# A helical minibinder against nuclear transport factor 2

The surface covered by the binder is a patch of β-strands, with an adjoining loop and some helical residues, on nuclear transport factor 2 from Leptospira vanthielii. It mixes hydrophobic isoleucine and valine side chains with polar and charged ones. The 72-residue binder meets it with its first two helices. All structures and binding outcomes here come from computational prediction, and none has been measured experimentally.

Target sequence: MKIPKIAETLIQASNERDVEMYLSCFTQNAIYADIGEKETVVGKKAIEKNFREMKYEVHTEPTHIEETSDKITMKVKATGNFKGSPLHFEYQIKLQSGLIQDLKIDLI

Starting binder sequence: NPLAARIEQLHARVKELMNQLSEDTVEEYADLIADVVNYADNHSDTDADRRESIRRFEELIATLEAALAAEQ

Structure prediction before any mutation:
Amino acid sequence: MKIPKIAETLIQASNERDVEMYLSCFTQNAIYADIGEKETVVGKKAIEKNFREMKYEVHTEPTHIEETSDKITMKVKATGNFKGSPLHFEYQIKLQSGLIQDLKIDLI
Amino acid sequence: NPLAARIEQLHARVKELMNQLSEDTVEEYADLIADVVNYADNHSDTDADRRESIRRFEELIATLEAALAAEQ
């Protein structure tokens, strides 16, 4: 499966819990929205806090991807120590200048 | 749905304003921006929901436009 580099880096950083690599994927003012948790944050500082406060061990694997010029829709399988594992999510990624300006995560 | 399309236009306008504002000002309004976006994402079942989202976005945009004018 062919994955855009930015999406591959995001998944790798998340699985490795590499905060610096994870934040490098986003614009400074990026909007991060987790629909299932009803949580939206704005800016790298808030995204970092959200990333560091993850309380579960989660491995994320892409299962399907569709790409346009500035939008990536990626379905993922999340496996971990959370209730109901595995779960499937859809990432909607909107890019600006090659970086993530908008990330929306919704349970499928 | 024309109301959903309007929301996308307003969301794009918010992002334009964020790119024009200083980082300190965006940080000051970050929670308000997040609240408006969060409302729209979680209240999208009816046209009444969409109209309320539009009202909230328009109020936010007026606030950010005033903040931008104050920076200049």

Binder helix 1 lies against target Asn29, Ile31, Gln96, Gln101 and Asp102. Helix 2 runs from target Gln28 and Lys45, past Val42 and Thr40, to Ile35, Lys38 and Lys104. Each mutant is made from, and compared with, the template, meaning the best design so far. The starting binder is the first template, and all mutations are in the binder.

## 1. E23T

E23T is predicted to be tolerated, with little change in binding. Glu23, on helix 2, rests against target Gln28, and threonine does the same. This contact appears to need neither a negative charge nor a long side chain. With nothing gained, the template keeps Glu23.

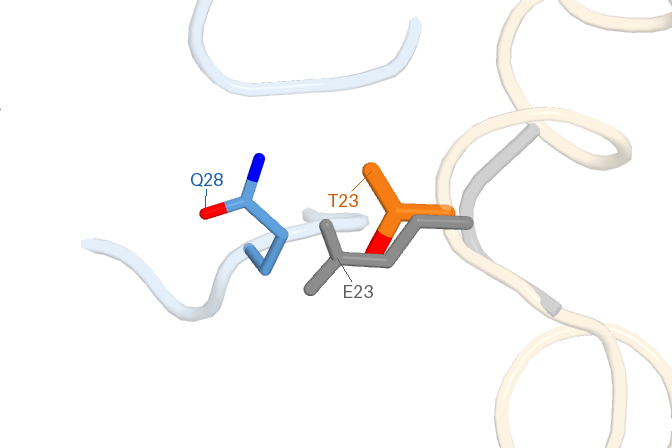
E23T beside target Gln28, with the old side chain in gray, the new one in orange and target residues in blue. Here and below, any dashes link polar atoms that lie close in one sampled model; a bond that most other predictions lack is treated as absent in the text.

## 2. I33M

I33M is predicted to be severely damaging. Both side chains touch target Val42 from helix 2, but in the mutant, binder Met18 loses target Ile31 while binder His11 picks it up. Flexible methionine may support this hydrophobic region less well than branched isoleucine. Ile33 stays.

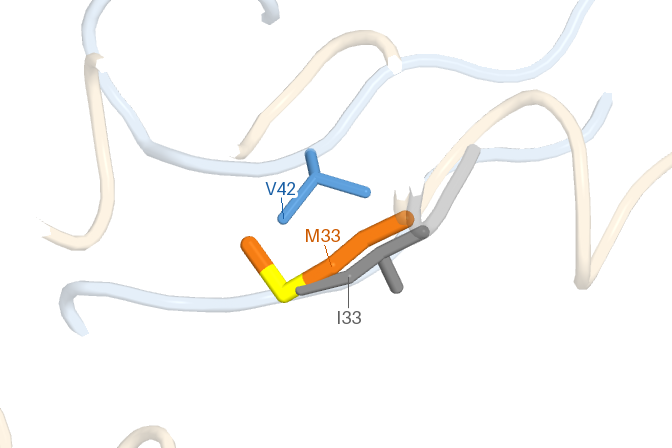
I33M with target Val42.

## 3. A30I

A30I is computed to be highly unfavorable and is dropped. Position 30 of helix 2 still meets target Val42, but contacts fail elsewhere: binder Met18 leaves target Ile31, binder Glu23 leaves target Gln28, and binder Asn19 loses its hydrogen bond to target Gln96. Isoleucine probably props the binder away from a surface that alanine lets it approach closely.

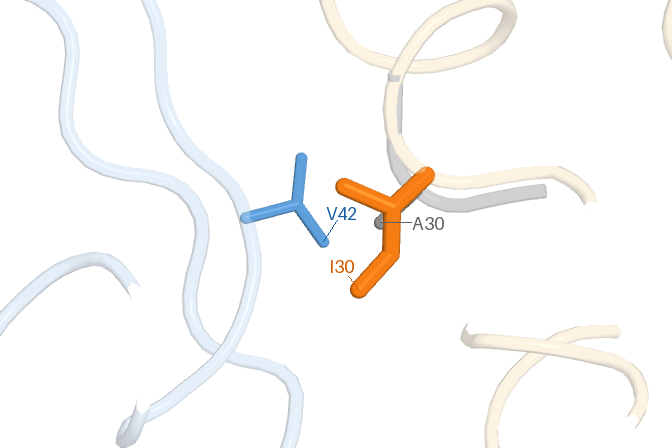
A30I with target Val42.

## 4. A34G

For A34G, the predicted effect is neutral. The methyl group of Ala34, on helix 2, sits against target Thr40, whereas glycine only grazes target Thr40 and Val42. Binder Asn19 also loses its hydrogen bond to target Gln96, so neither interaction seems essential. The template retains Ala34.

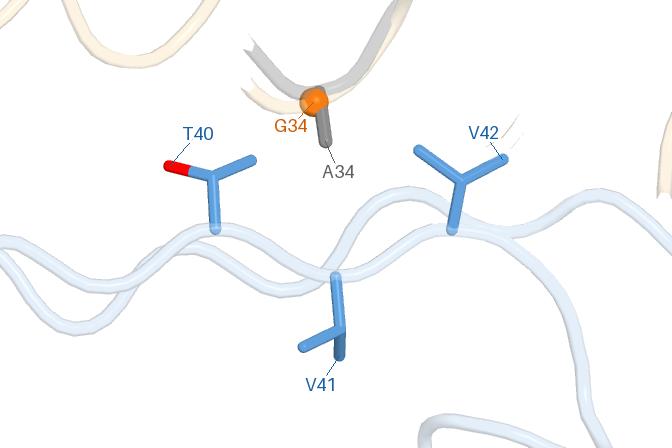
A34G with target Thr40, Val41 and Val42.

## 5. V26Q

V26Q is predicted to weaken binding. Glutamine preserves the contact of Val26, on helix 2, with Asn29 in the target's loop. Binder Asn19 gains a hydrogen bond to that same asparagine, but binder Met18 loses target Ile31. The longer side chain may shift how the binder sits against the loop, and it is not kept.

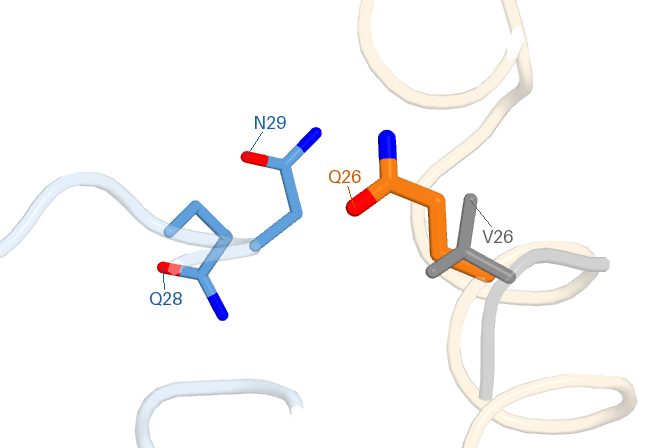
V26Q with target Gln28 and Asn29.

## 6. N42W

N42W is expected to hurt binding. Asn42, on helix 2, lies against target Lys38. Tryptophan keeps that contact, leans on target Ile35 and hydrogen-bonds to its backbone, but farther away binder Met18 loses target Ile31. Accommodating the large ring may cost more than the local gains repay, so the template is unchanged.

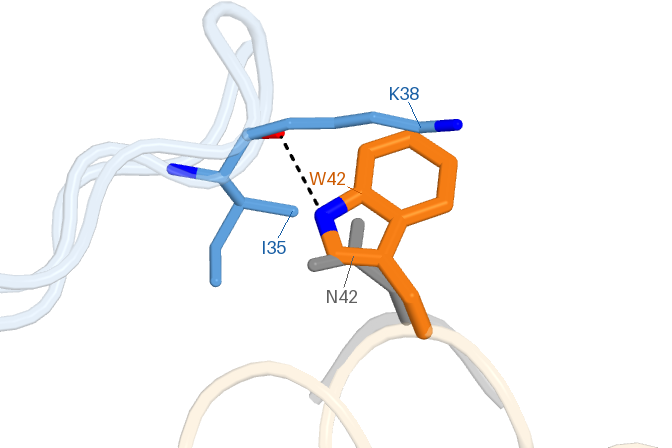
N42W with target Ile35 and Lys38.

## 7. A30F

A30F is predicted to weaken binding greatly and is discarded. Alanine fits against target Val42, but with phenylalanine the complex cannot be modelled reliably, so there are no new contacts to interpret. Together with A30I, this suggests too little room for a large side chain.

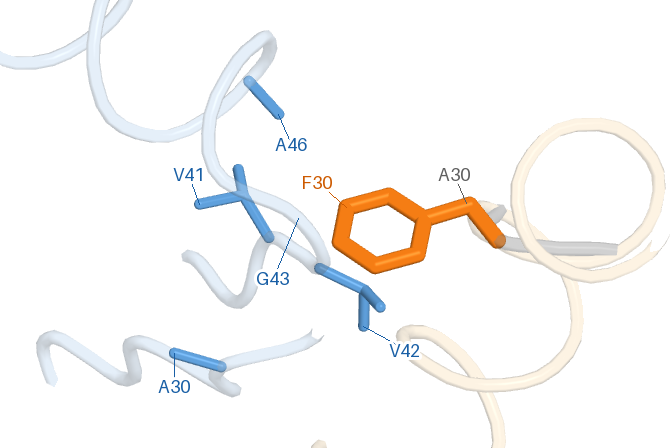
A30F laid onto the template's pose, with target Ala30, Val41, Val42, Gly43 and Ala46.

## 8. V26N

V26N is computed to leave binding about the same. Asparagine takes over valine's contact with target Asn29, and nothing else changes. Position 26 can evidently accept a polar group, which suggests that length was the difficulty with glutamine. Val26 remains in the template.

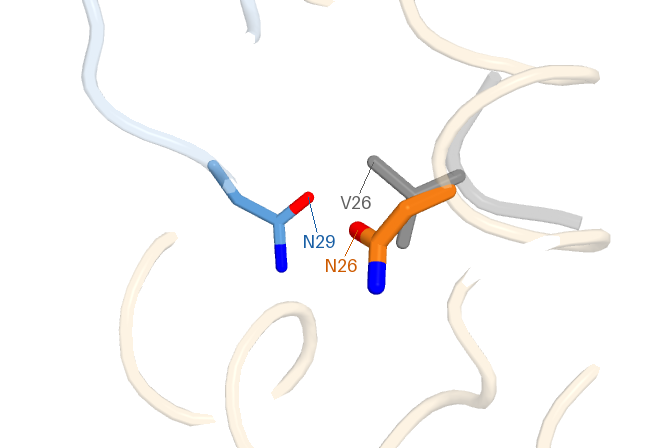
V26N with target Asn29.

## 9. M18F

The predicted effect of M18F is strongly negative. Met18, on helix 1, touches target Asn29 and Ile31 and makes a backbone hydrogen bond with Asn29. Phenylalanine preserves these and also reaches target Val42, yet binder Lys15 loses target Ile31 and binder Asn38 no longer rests on target Thr40. A rigid ring may displace neighbors that methionine can bend around. Met18 is retained.

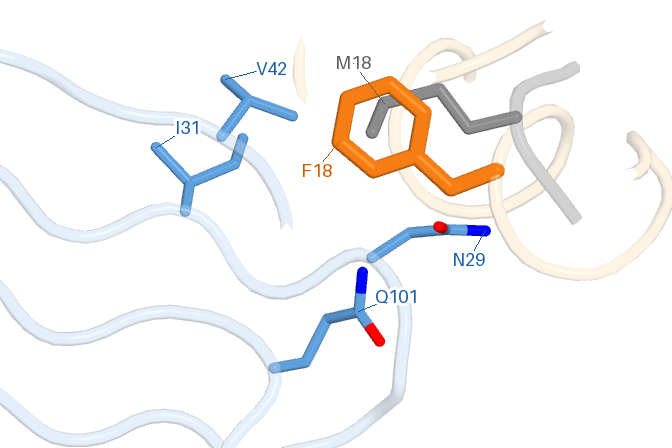
M18F with target Asn29, Ile31, Val42 and Gln101.

## 10. V26L

V26L is computed to be unfavorable and is set aside. Leucine touches target Asn29 as valine does, but binder Lys15 loses target Ile31, and binder Asn19 trades its hydrogen bond with target Gln96 for one with Asn29. Glutamine also drew Asn19 toward Asn29, so extra length or bulk here may disturb the seating of helix 1.

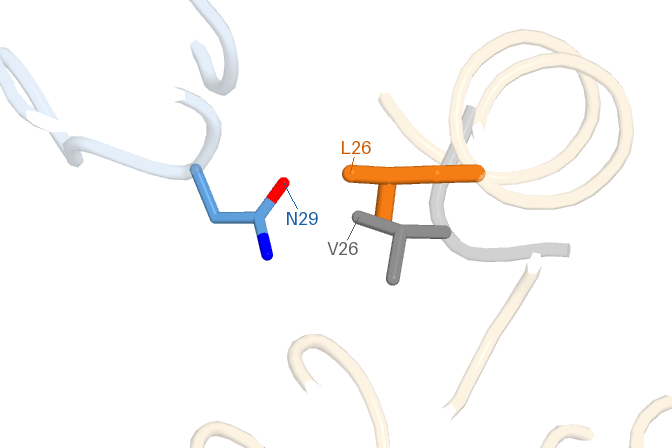
V26L with target Asn29.

## 11. Q9E

Q9E is predicted to be tolerated, making no clear difference. Neither glutamine nor glutamate at this helix 1 position has a lasting contact with the target, which probably explains why the added charge matters so little. The template keeps Gln9.

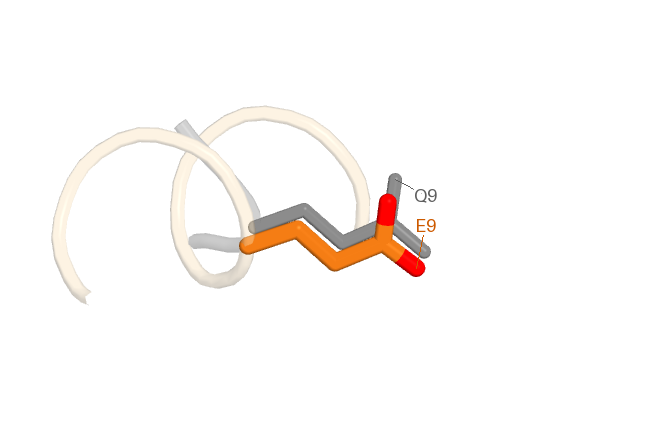
Q9E, with no target residue near enough to be drawn.

## 12. E23Y

E23Y is expected to hurt binding badly. Tyrosine still lies against target Gln28, while farther along helix 2, binder Asn38 loses its close fit against target Thr40. These modest changes do not explain so large an effect. Since threonine is tolerated, the bulky ring is a likelier cause than the lost charge. Glu23 stays.

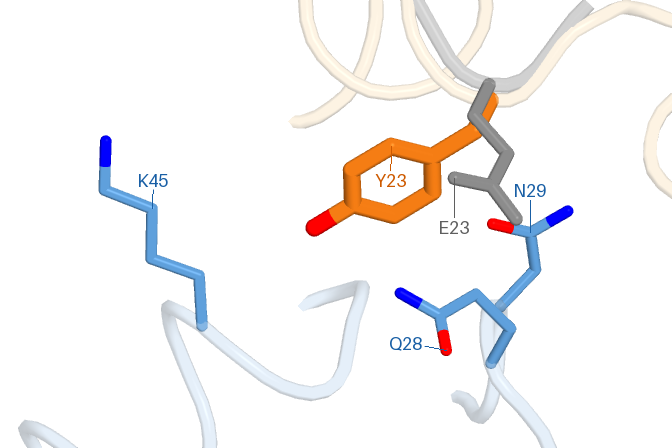
E23Y with target Gln28, Asn29 and Lys45.

## 13. I33F

I33F is predicted to weaken binding. The ring keeps isoleucine's contact with target Val42 and extends to target Ile31, and the surroundings rearrange. Binder Asn19 hydrogen-bonds to target Asn29 and binder Ala34 reaches target Val41, but binder Met18 no longer nestles against Asn29, and binder Lys15 moves away from target Ile31 and Lys94.

Both replacements tried here are hydrophobic, so the shape of isoleucine appears to matter. It remains in the template.

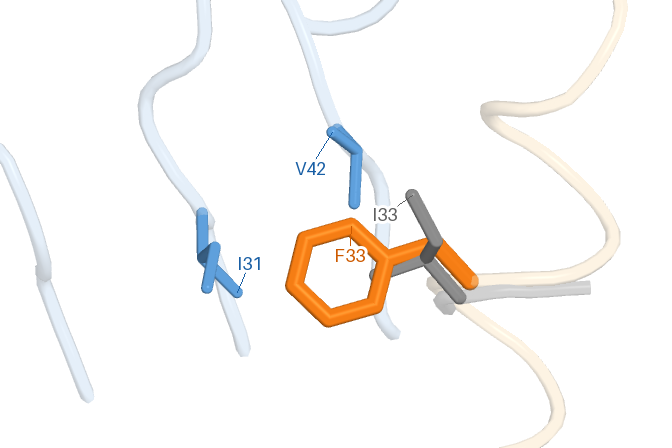
I33F with target Ile31 and Val42.

## 14. N42Y

For N42Y, the predicted effect is negative. Asparagine only touches target Lys38, whereas tyrosine lies against both Ile35 and Lys38 and hydrogen-bonds to their backbones. No contact is lost, so the contacts do not account for the result. As with tryptophan, an aromatic ring seems poorly suited here, and the mutation is dropped.

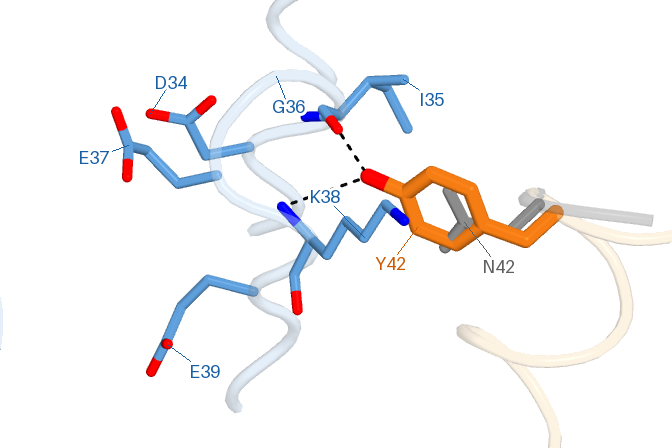
N42Y with target Asp34, Ile35, Gly36, Glu37, Lys38 and Glu39.

## 15. N38D

N38D is predicted to be damaging. Asn38, on helix 2, both hydrogen-bonds to target Thr40 and fits closely against it. Aspartate keeps only the hydrogen bond, and binder Asn42 loses target Lys38. The two side chains are similar in shape, so the charge is the likely problem, perhaps because target Glu39 is nearby. Asn38 is kept.

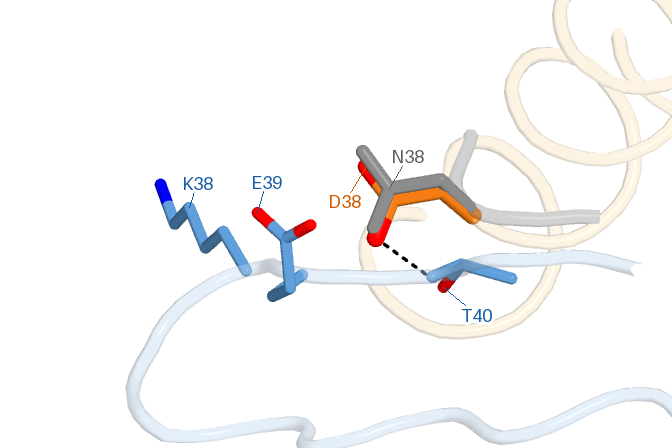
N38D with target Lys38, Glu39 and Thr40.

## 16. A30R

A30R is computed to be very unfavorable. Replacing the alanine that faces target Val42 again leaves the binder without a trustworthy placement. Branched, aromatic and charged replacements all fare poorly, and their shared feature is greater size, which points to crowding. The template keeps Ala30.

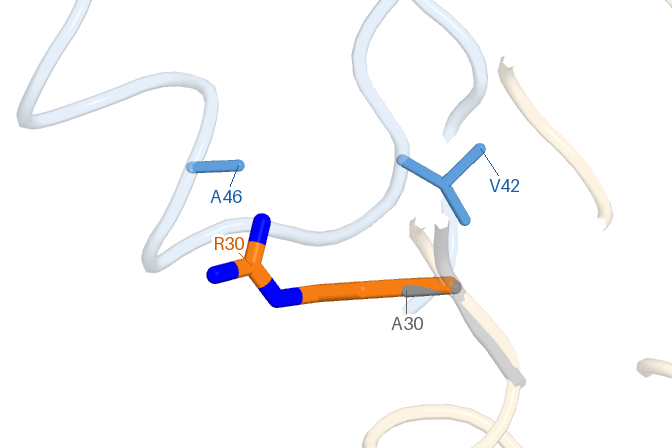
A30R with target Val42 and Ala46.

## 17. N42Q

N42Q is predicted to be advantageous. Glutamine, one methylene longer than asparagine, keeps the contact with target Lys38 and adds a hydrogen bond to the backbone of target Ile35. Tryptophan and tyrosine make such a bond too, so the benefit probably lies in reaching it with a slim, flexible side chain. This mutant becomes the template.

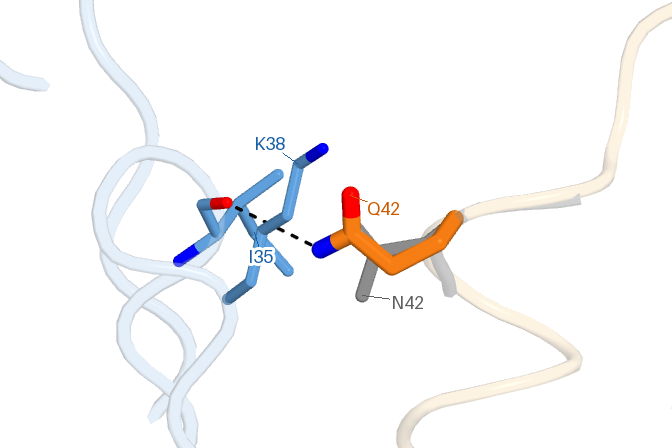
N42Q with target Ile35 and Lys38.

## 18. K15L

K15L, added to the N42Q template, is predicted to strengthen binding greatly. Lys15, on helix 1, touches target Gln101 and forms a salt bridge with target Asp102, but it also sits near the like charge of target Lys94. Leucine gives up the salt bridge, fits against target Ile31, Gln101 and Asp102, and makes a backbone hydrogen bond with Gln101. Binder Asn19 now leans on target Gln96 and hydrogen-bonds to Gln101, and binder Asp41 settles against target Lys104.

Relief of charge repulsion and better hydrophobic packing probably outweigh the lost salt bridge, although this mutant cannot separate the two effects. The mutation is kept.

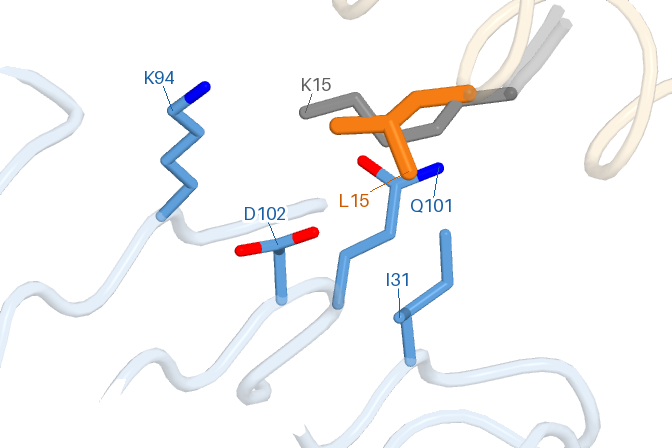
K15L with target Ile31, Lys94, Gln101 and Asp102.

## The final design

The best design carries N42Q and K15L. It is predicted to bind far better than the starting binder, and its interface is modelled with confidence.

Final binder sequence: NPLAARIEQLHARVLELMNQLSEDTVEEYADLIADVVNYADQHSDTDADRRESIRRFEELIATLEAALAAEQ

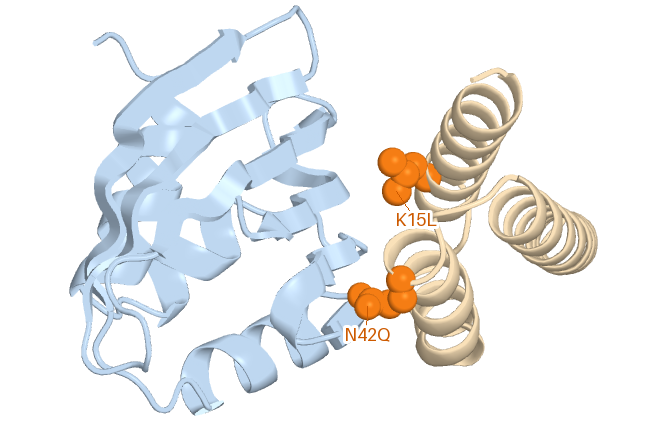
The final complex, with the target in pale blue, the binder in pale orange and the side chains that differ from the start as orange spheres.

## What this target wants from a binder

The predictions favor closely fitted nonpolar side chains over target Ile31, Thr40 and Val42. In the binder, that means leucine at 15, flexible methionine at 18, isoleucine at 33 and, especially, a small residue at 30, where every larger replacement tried is predicted to be very damaging. Binder Val37 also covers target Ile31 and Thr40, though it is untested.

Around this center, the predictions favor neutral amides: binder Asn38 over aspartate near target Thr40, and binder Gln42 reaching the backbone of target Ile35. Position 26 suits compact valine or asparagine against target Asn29. Threonine at 23, glycine at 34 and glutamate at 9 are tolerated without gain.

The final model also has salt bridges from binder Glu8, Glu27 and Asp41 to target Lys94, Lys45 and Lys104, respectively. Binder His11 hydrogen-bonds to target Asp102, and binder Asn19 to target Gln96 and Gln101. No mutant tests these binder positions directly.

The predictions argue against lysine at 15, close to target Lys94, and against aromatic rings at 18, 23, 30, 33 and 42, even where a ring adds contacts. They favor side chains that fit the available space and leave neighboring interactions intact.